Designing an antibody against a DUF2829 domain

This site on the DUF2829 domain-containing protein from Ligilactobacillus mixes acidic and basic side chains with hydrophobic loop residues and exposed backbone. A binder has to cover the greasy parts while supplying partners for the polar groups it takes away from water. All structures and outcomes here come from computation, not from measurement.

Target sequence: MIEMTIIEAIKAIKDGQAITRKDEIGFGYYIPTDGPGGVEMYEEDGNLLSIRWNPRKDDLIADDWVIVKKITPRKKRYFHN

Starting antibody Fv: VH: EVQLVQSGAEVKKPGASVKVSCKASGYIFENFIMYWVRQAPGQGLEWIGEILVQMGEANFNEKFKSRATLTVDTSTSTAYLELSSLRSEDTAVYYCARGSRDFYWGQGTLVTVSS VL: DIQMTQSPSSLSASVGDRVTITCKASQNINTRFAWFQQKPGKAPKGLIRSDGRLVSGVPSRFSGSGSGTDFTLTISSLQPEDFATYYCQQNKYIPDTFGQGTKVEIK

The predicted pose of the binder on its target:
Amino acid sequence: MIEMTIIEAIKAIKDGQAITRKDEIGFGYYIPTDGPGGVEMYEEDGNLLSIRWNPRKDDLIADDWVIVKKITPRKKRYFHN
Amino acid sequence: EVQLVQSGAEVKKPGASVKVSCKASGYIFENFIMYWVRQAPGQGLEWIGEILVQMGEANFNEKFKSRATLTVDTSTSTAYLELSSLRSEDTAVYYCARGSRDFYWGQGTLVTVSS
Amino acid sequence: DIQMTQSPSSLSASVGDRVTITCKASQNINTRFAWFQQKPGKAPKGLIRSDGRLVSGVPSRFSGSGSGTDFTLTISSLQPEDFATYYCQQNKYIPDTFGQGTKVEIK
Repeated sequence: MIEMTIIEAIKAIKDGQAITRKDEIGFGYYIPTDGPGGVEMYEEDGNLLSIRWNPRKDDLIADDWVIVKKITPRKKRYFHN
Repeated sequence: EVQLVQSGAEVKKPGASVKVSCKASGYIFENFIMYWVRQAPGQGLEWIGEILVQMGEANFNEKFKSRATLTVDTSTSTAYLELSSLRSEDTAVYYCARGSRDFYWGQGTLVTVSS
Repeated sequence: DIQMTQSPSSLSASVGDRVTITCKASQNINTRFAWFQQKPGKAPKGLIRSDGRLVSGVPSRFSGSGSGTDFTLTISSLQPEDFATYYCQQNKYIPDTFGQGTKVEIK
């Protein structure tokens, strides 16, 4: 597992992958795009949270960005337990 | 609730190996990093290494890199630390921990290495 | 390896006291630090994570601050359950390293 700057992580991302901060791992991720949505934010279950990530300065200068796998969302279920 | 339940205490002779298990529940095991830390009696904490479960990618303290193996079994939500070529100074409580926004620790596994 | 040096090694305090523990890194770790609490016979418990953020469920009387090499843990009003040993940690450089601990005892 390689910790990177955001620029390094964006350049290294492959199909089916996403980026996140190591200190936030497991709680969602980001997919950088060149499309009109920009950088997309995803929840921990893989559902799209926002098409507009508004990063803080500390996110942009961080050196703990890691590459994770993109998660395909499952259909929601209702459980009576 | 998040729980990490570790295997029981072990007594080993120098030169042997030990494999400590850490069974996770209450969260999506694959999405997180599992950390391994030890504490010798009366001493502070020492980081052994970490593994990103979904990718099987690990980082190690160089001190342990030649003797330590970190593995995961996603079908049982269990992480493993194996430490080989044991020495008396490896006597410690071994902890697994899941970090990120919150910290959860296993109850610890005492490994005693004595002749 | 990055050395984390805690001060003091121990202290005695009364319930209600403001307690400050310091930690010094041997080189710049930005804000990549954490603080842990440990009671005898128990696993450590996370208090403060990177950037000084409070771990979920930790009382607001705990705070962590610092950047670079000098870091502090503050307990604004000490409670009976806070008598424990406290460890700082850096997580910028491999291996992650911990301070030697600070024991907080009843006066």

Antibody residues are marked HC (heavy chain) or LC (light chain), and unprefixed residues belong to the target. Numbering runs sequentially along each chain. The parent is the best design so far.

At the start, the heavy chain surrounds the target's M1, the I25–G26–F27 loop and the I67–K69 strand. The light chain mainly supplies salt bridges, to target residues including D23, E24 and D63.

Design 1. HC I33T + HC R101N comes out far behind in the prediction. In the parent, HC I33 rests against M1, K22 and I25, while HC R101 pairs with E24, lies against F27 and shares a backbone hydrogen bond with D23. The variant has no reliable binding pose. Lost hydrophobic surface and lost charge are both plausible causes.

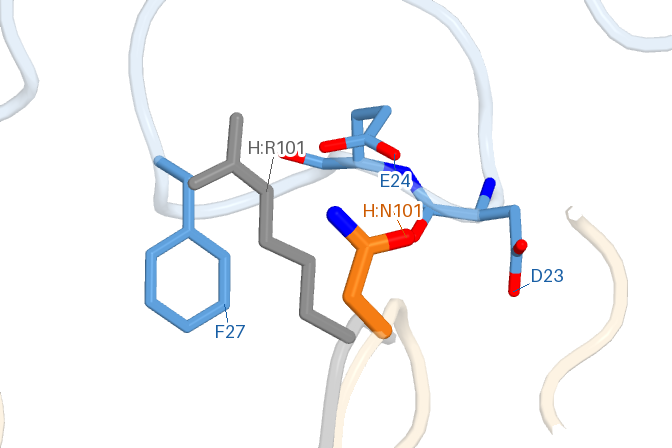
HC R101N is overlaid on the parent's pose, with the old side chain gray, the new one orange, and target D23, E24 and F27 blue. Here and below, any dashes link polar atoms that lie close in one sampled model; a bond that most other predictions lack is treated as absent in the text.

Design 2. The prediction puts HC Q54P + HC R101G far behind. The parent's HC Q54 touches V68 and hydrogen-bonds with K69. Proline cannot donate a hydrogen bond, and glycine leaves no side chain to reach E24 or F27. Either could matter, but the modelled complex is too uncertain to tell.

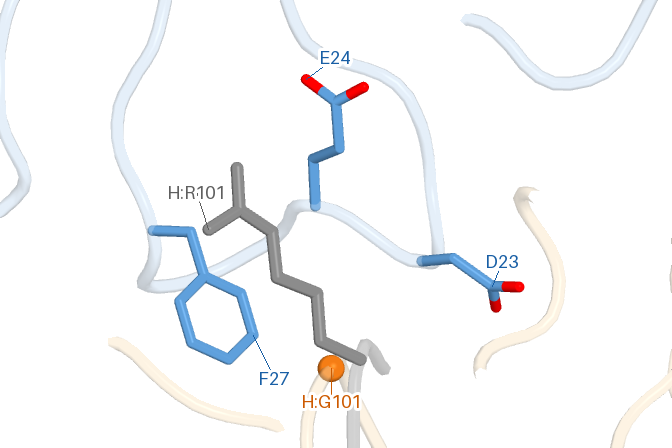
HC R101G is shown with target D23, E24 and F27.

Design 3. HC Q54N + LC N30Q comes out ahead in the prediction and becomes the parent. The shorter HC N54 gives up V68 but retains packing and a backbone hydrogen bond with K69. LC Q30 only grazes D63, as the asparagine does. Elsewhere, HC N31 trades its E44 hydrogen bond for contact with I71, and LC R32 loses its D63 salt bridge. These contacts do not readily explain the gain.

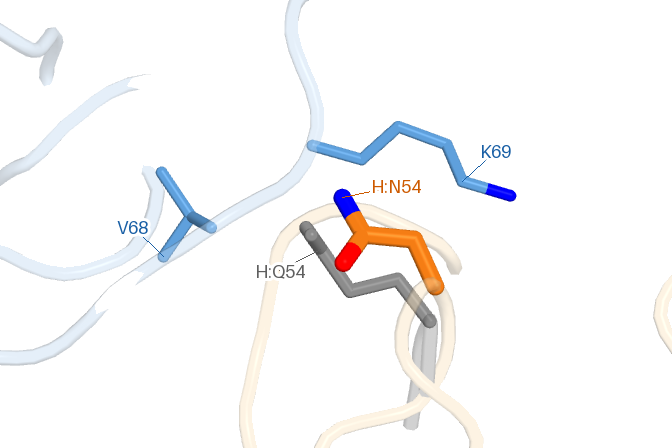
HC Q54N is shown beside target V68 and K69.

Design 4. With HC I33L + HC E50D, the design falls behind in the prediction. HC L33 keeps M1 but loses K22 and I25. HC E50 lies against M1 and forms a salt bridge with K22, whereas HC D50 merely brushes M1. Both mutations preserve chemical character, so branching and reach probably matter around K22.

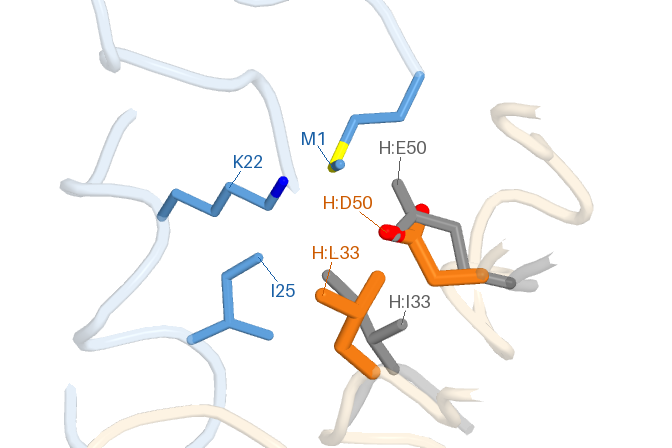
HC I33L + HC E50D is shown with target M1, K22 and I25.

Design 5. HC N31R + HC F32D, both in CDR-H1, lands far behind in the prediction. HC R31 reaches Y29 and E44 but forfeits the backbone hydrogen bond to G26. HC D32 retains little of the phenylalanine's contact with I25, G26 and F27, and CDR-H3 loses contacts too. A carboxylate is probably a poor cover for this hydrophobic loop.

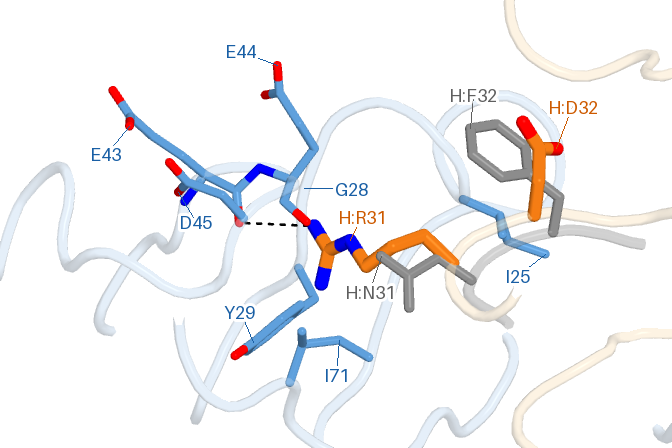
HC N31R + HC F32D is shown among target residues including I25, Y29, E44 and I71.

Design 6. In the prediction, HC S100W + LC Q30H comes out far behind. HC S100, in CDR-H3, hydrogen-bonds to the I25 backbone and touches F27, while tryptophan only skims D23. LC H30 makes no lasting contact, though the glutamine has little to lose. The likelier problem is an indole too bulky for this spot.

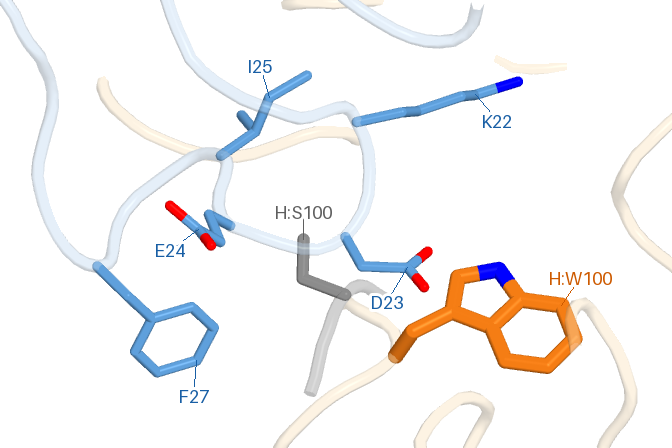
HC S100W is shown with target K22 through I25 and F27.

Design 7. HC I33G + HC R98K is far behind in the prediction. No dependable pose emerges. Glycine removes the side chain that meets M1, K22 and I25, a likely cost. HC R98 has only a glancing contact with F27, although replacing it could affect the shape of CDR-H3.

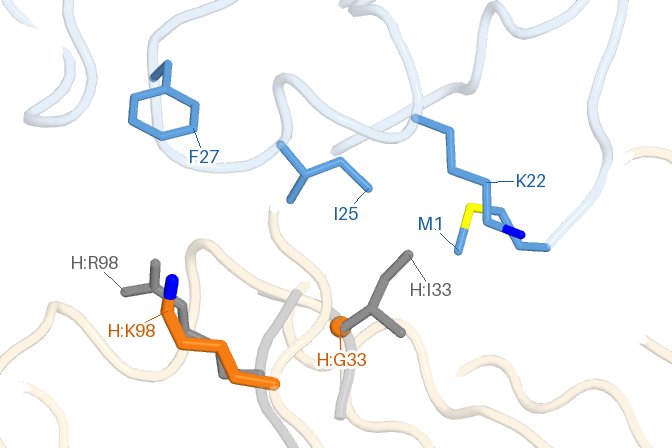
HC I33G + HC R98K is shown with target M1, K22, I25 and F27.

Design 8. Combining HC I33T + HC N54G leaves the design far behind in the prediction. Threonine brings a hydroxyl into largely nonpolar packing, and glycine removes the side chain beside K69 and may loosen CDR-H2. These are inferences from the parent, since the variant cannot be placed with confidence.

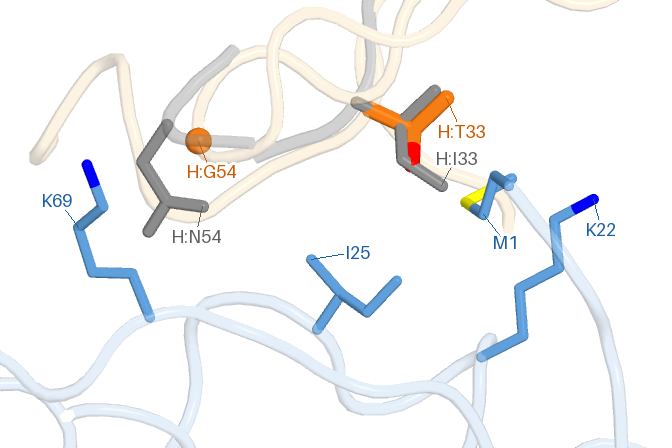
HC I33T + HC N54G is overlaid on the parent's pose near target M1, K22, I25 and K69.

Design 9. The prediction places HC R101S + LC S50Y far behind. Serine loses the arginine's E24 salt bridge and D23 hydrogen bond, and hardly reaches F27. In CDR-L2, LC Y50 turns a faint contact with D23 into real packing, which apparently does not make up the loss.

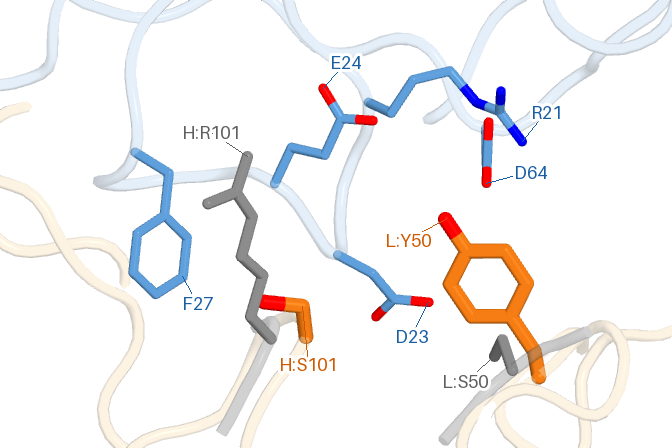
HC R101S + LC S50Y is shown with target R21, D23, E24, F27 and D64.

Design 10. HC L52D + HC N54Q ends up far behind in the prediction. Its pose is unresolved. In the parent, HC L52 nestles against M1 and I25, and HC N54 holds K69. Glutamine at HC 54 is tolerated in the starting design, so suspicion falls on putting a charge between two hydrophobic target side chains.

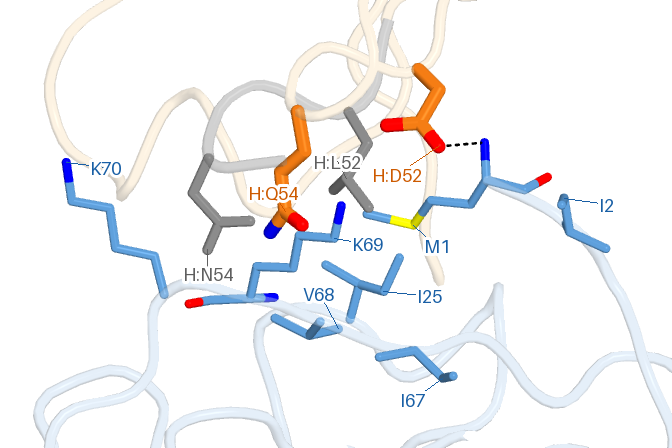
HC L52D + HC N54Q is shown among target residues including M1, I25, V68 and K69.

Design 11. For HC S100H + LC R32Y, the predicted result is far behind the parent. The model finds no trustworthy pose. Histidine, like tryptophan, may crowd the serine's place beside I25 and F27. Tyrosine cannot keep the salt bridge from LC R32 to E3, though it also removes a positive charge near K22.

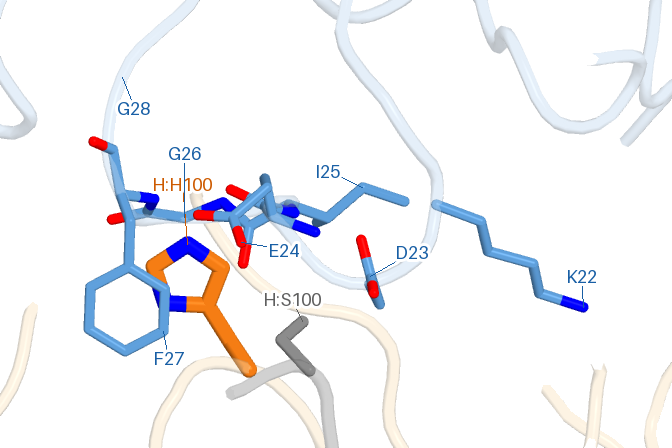
HC S100H is overlaid on the parent's pose beside target K22 through G28.

Design 12. HC N59L + HC R101S comes out far behind in the prediction. HC L59 still touches M1 but loses the asparagine's hydrogen bond to its backbone. HC S101 keeps the backbone bond with D23 this time, yet loses E24 and F27. New polar contacts elsewhere, to D23, E44 and D63, do not appear to compensate.

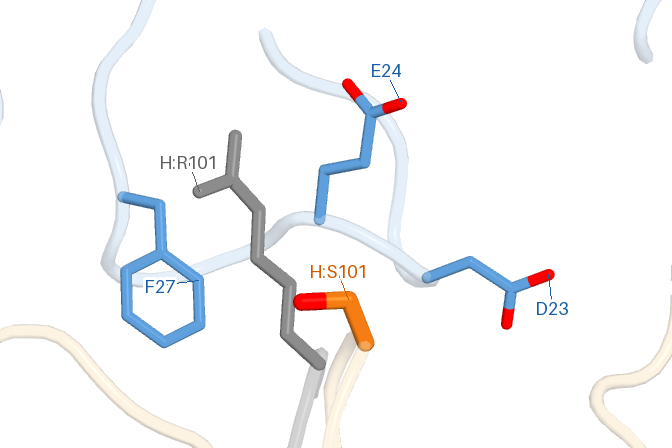
HC R101S is shown with target D23, E24 and F27.

Design 13. The prediction leaves HC I33T + HC R101K behind. Lysine reproduces the arginine's contacts with D23, E24 and F27, while HC T33 loses K22 and scarcely meets M1 or I25, which points to the threonine. The setback is smaller than in design 1, consistent with lysine being a better substitute than asparagine, although the parents differ.

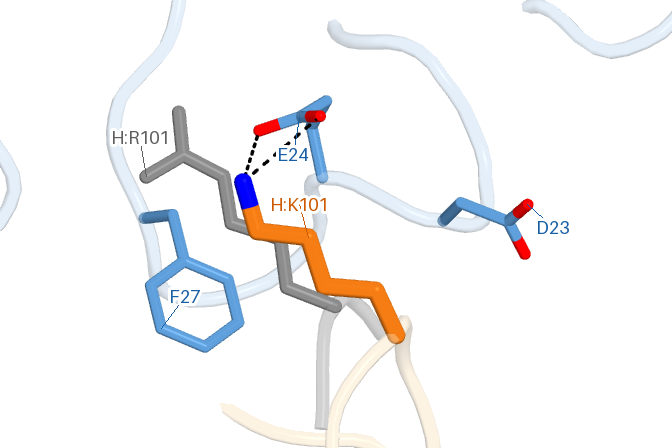
HC R101K is shown with target D23, E24 and F27.

Design 14. HC A58T + HC S100P moves ahead in the prediction, and both mutations carry forward. At HC 58, a marginal contact with M1 becomes a backbone-to-backbone hydrogen bond. HC P100 exchanges the serine's I25 hydrogen bond and F27 contact for packing against D23 and I25. HC R101 switches its salt bridge from E24 to D23, while HC I33 loses M1 and HC F32 loses I25. The compact proline may steady the loop where aromatic rings fit poorly, but neither mutation is tested alone.

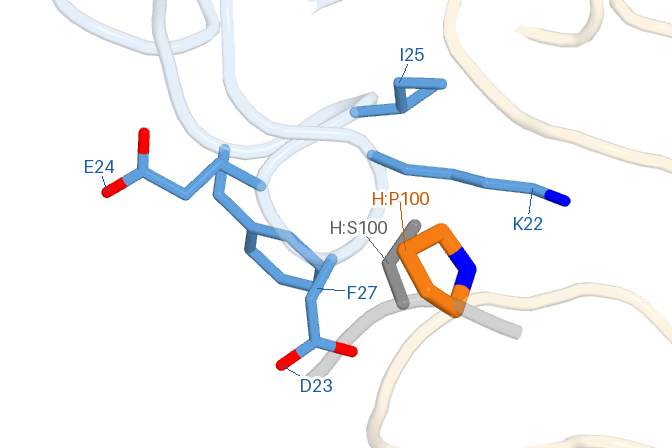
HC S100P is shown with target K22 through I25 and F27.

Design 15. With LC R32K + LC D96H, the design comes out ahead in the prediction, and both mutations are kept. In this parent LC R32 pairs with D64. Lysine keeps that bridge, lies against D64 and also pairs with D23, despite nearby R21. Meanwhile, D23 loses its salt bridge with HC R101 and its hydrogen bond with LC S50. LC H96 lightly touches K22, where the aspartate has no stable contact. Better charge pairing may explain the gain, though either mutation could contribute.

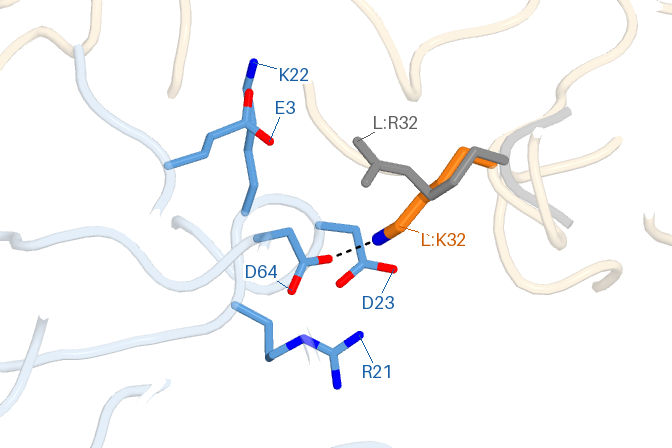
LC R32K is shown with target E3, R21, K22, D23 and D64.

Design 15 is the best overall, far ahead of the start in the prediction and with a confidently modelled interface. It carries HC Q54N + HC A58T + HC S100P + LC N30Q + LC R32K + LC D96H.

Final sequence: VH: EVQLVQSGAEVKKPGASVKVSCKASGYIFENFIMYWVRQAPGQGLEWIGEILVNMGETNFNEKFKSRATLTVDTSTSTAYLELSSLRSEDTAVYYCARGPRDFYWGQGTLVTVSS VL: DIQMTQSPSSLSASVGDRVTITCKASQNIQTKFAWFQQKPGKAPKGLIRSDGRLVSGVPSRFSGSGSGTDFTLTISSLQPEDFATYYCQQNKYIPHTFGQGTKVEIK

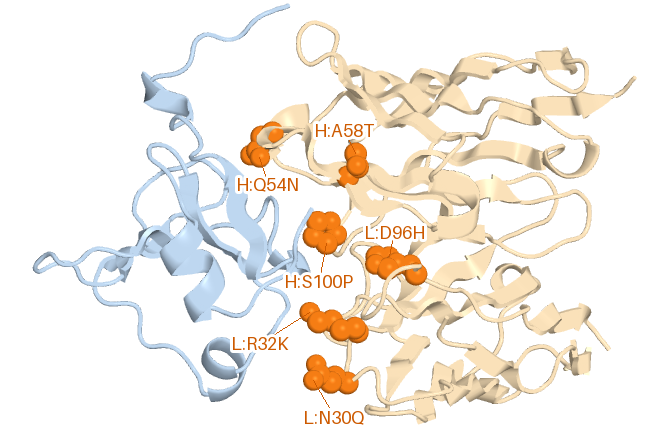
The final complex shows the target in pale blue and the binder in pale orange, with side chains that differ from the start as orange spheres.

What does this target want? Mutations come in pairs throughout, so preferences at single positions are inferences. The predictions favor a hydrophobic centre: aromatic HC F32 over G26 and F27, β-branched HC I33 against K22 and I25, and aliphatic HC L52 against M1 and I25. HC M55 covers the I67–K69 strand but is never varied. Hydrogen bonds frame this centre, from HC N31 to G26 and E44, HC N54 to K69, and HC T58 and HC N59 to the M1 backbone.

In CDR-H3, the predictions favor a compact residue such as proline at HC 100 and a long, basic one at HC 101, although the final arginine holds F27 and the D23 backbone without a salt bridge. They also favor charges that reach their partners: HC E50 to K22, LC K32 to D23 and D64, and the unvaried LC K92 to D63. They argue against aspartate in the hydrophobic centre, smaller or differently branched residues at HC 33, aromatic rings at HC 100, and short side chains at HC 101.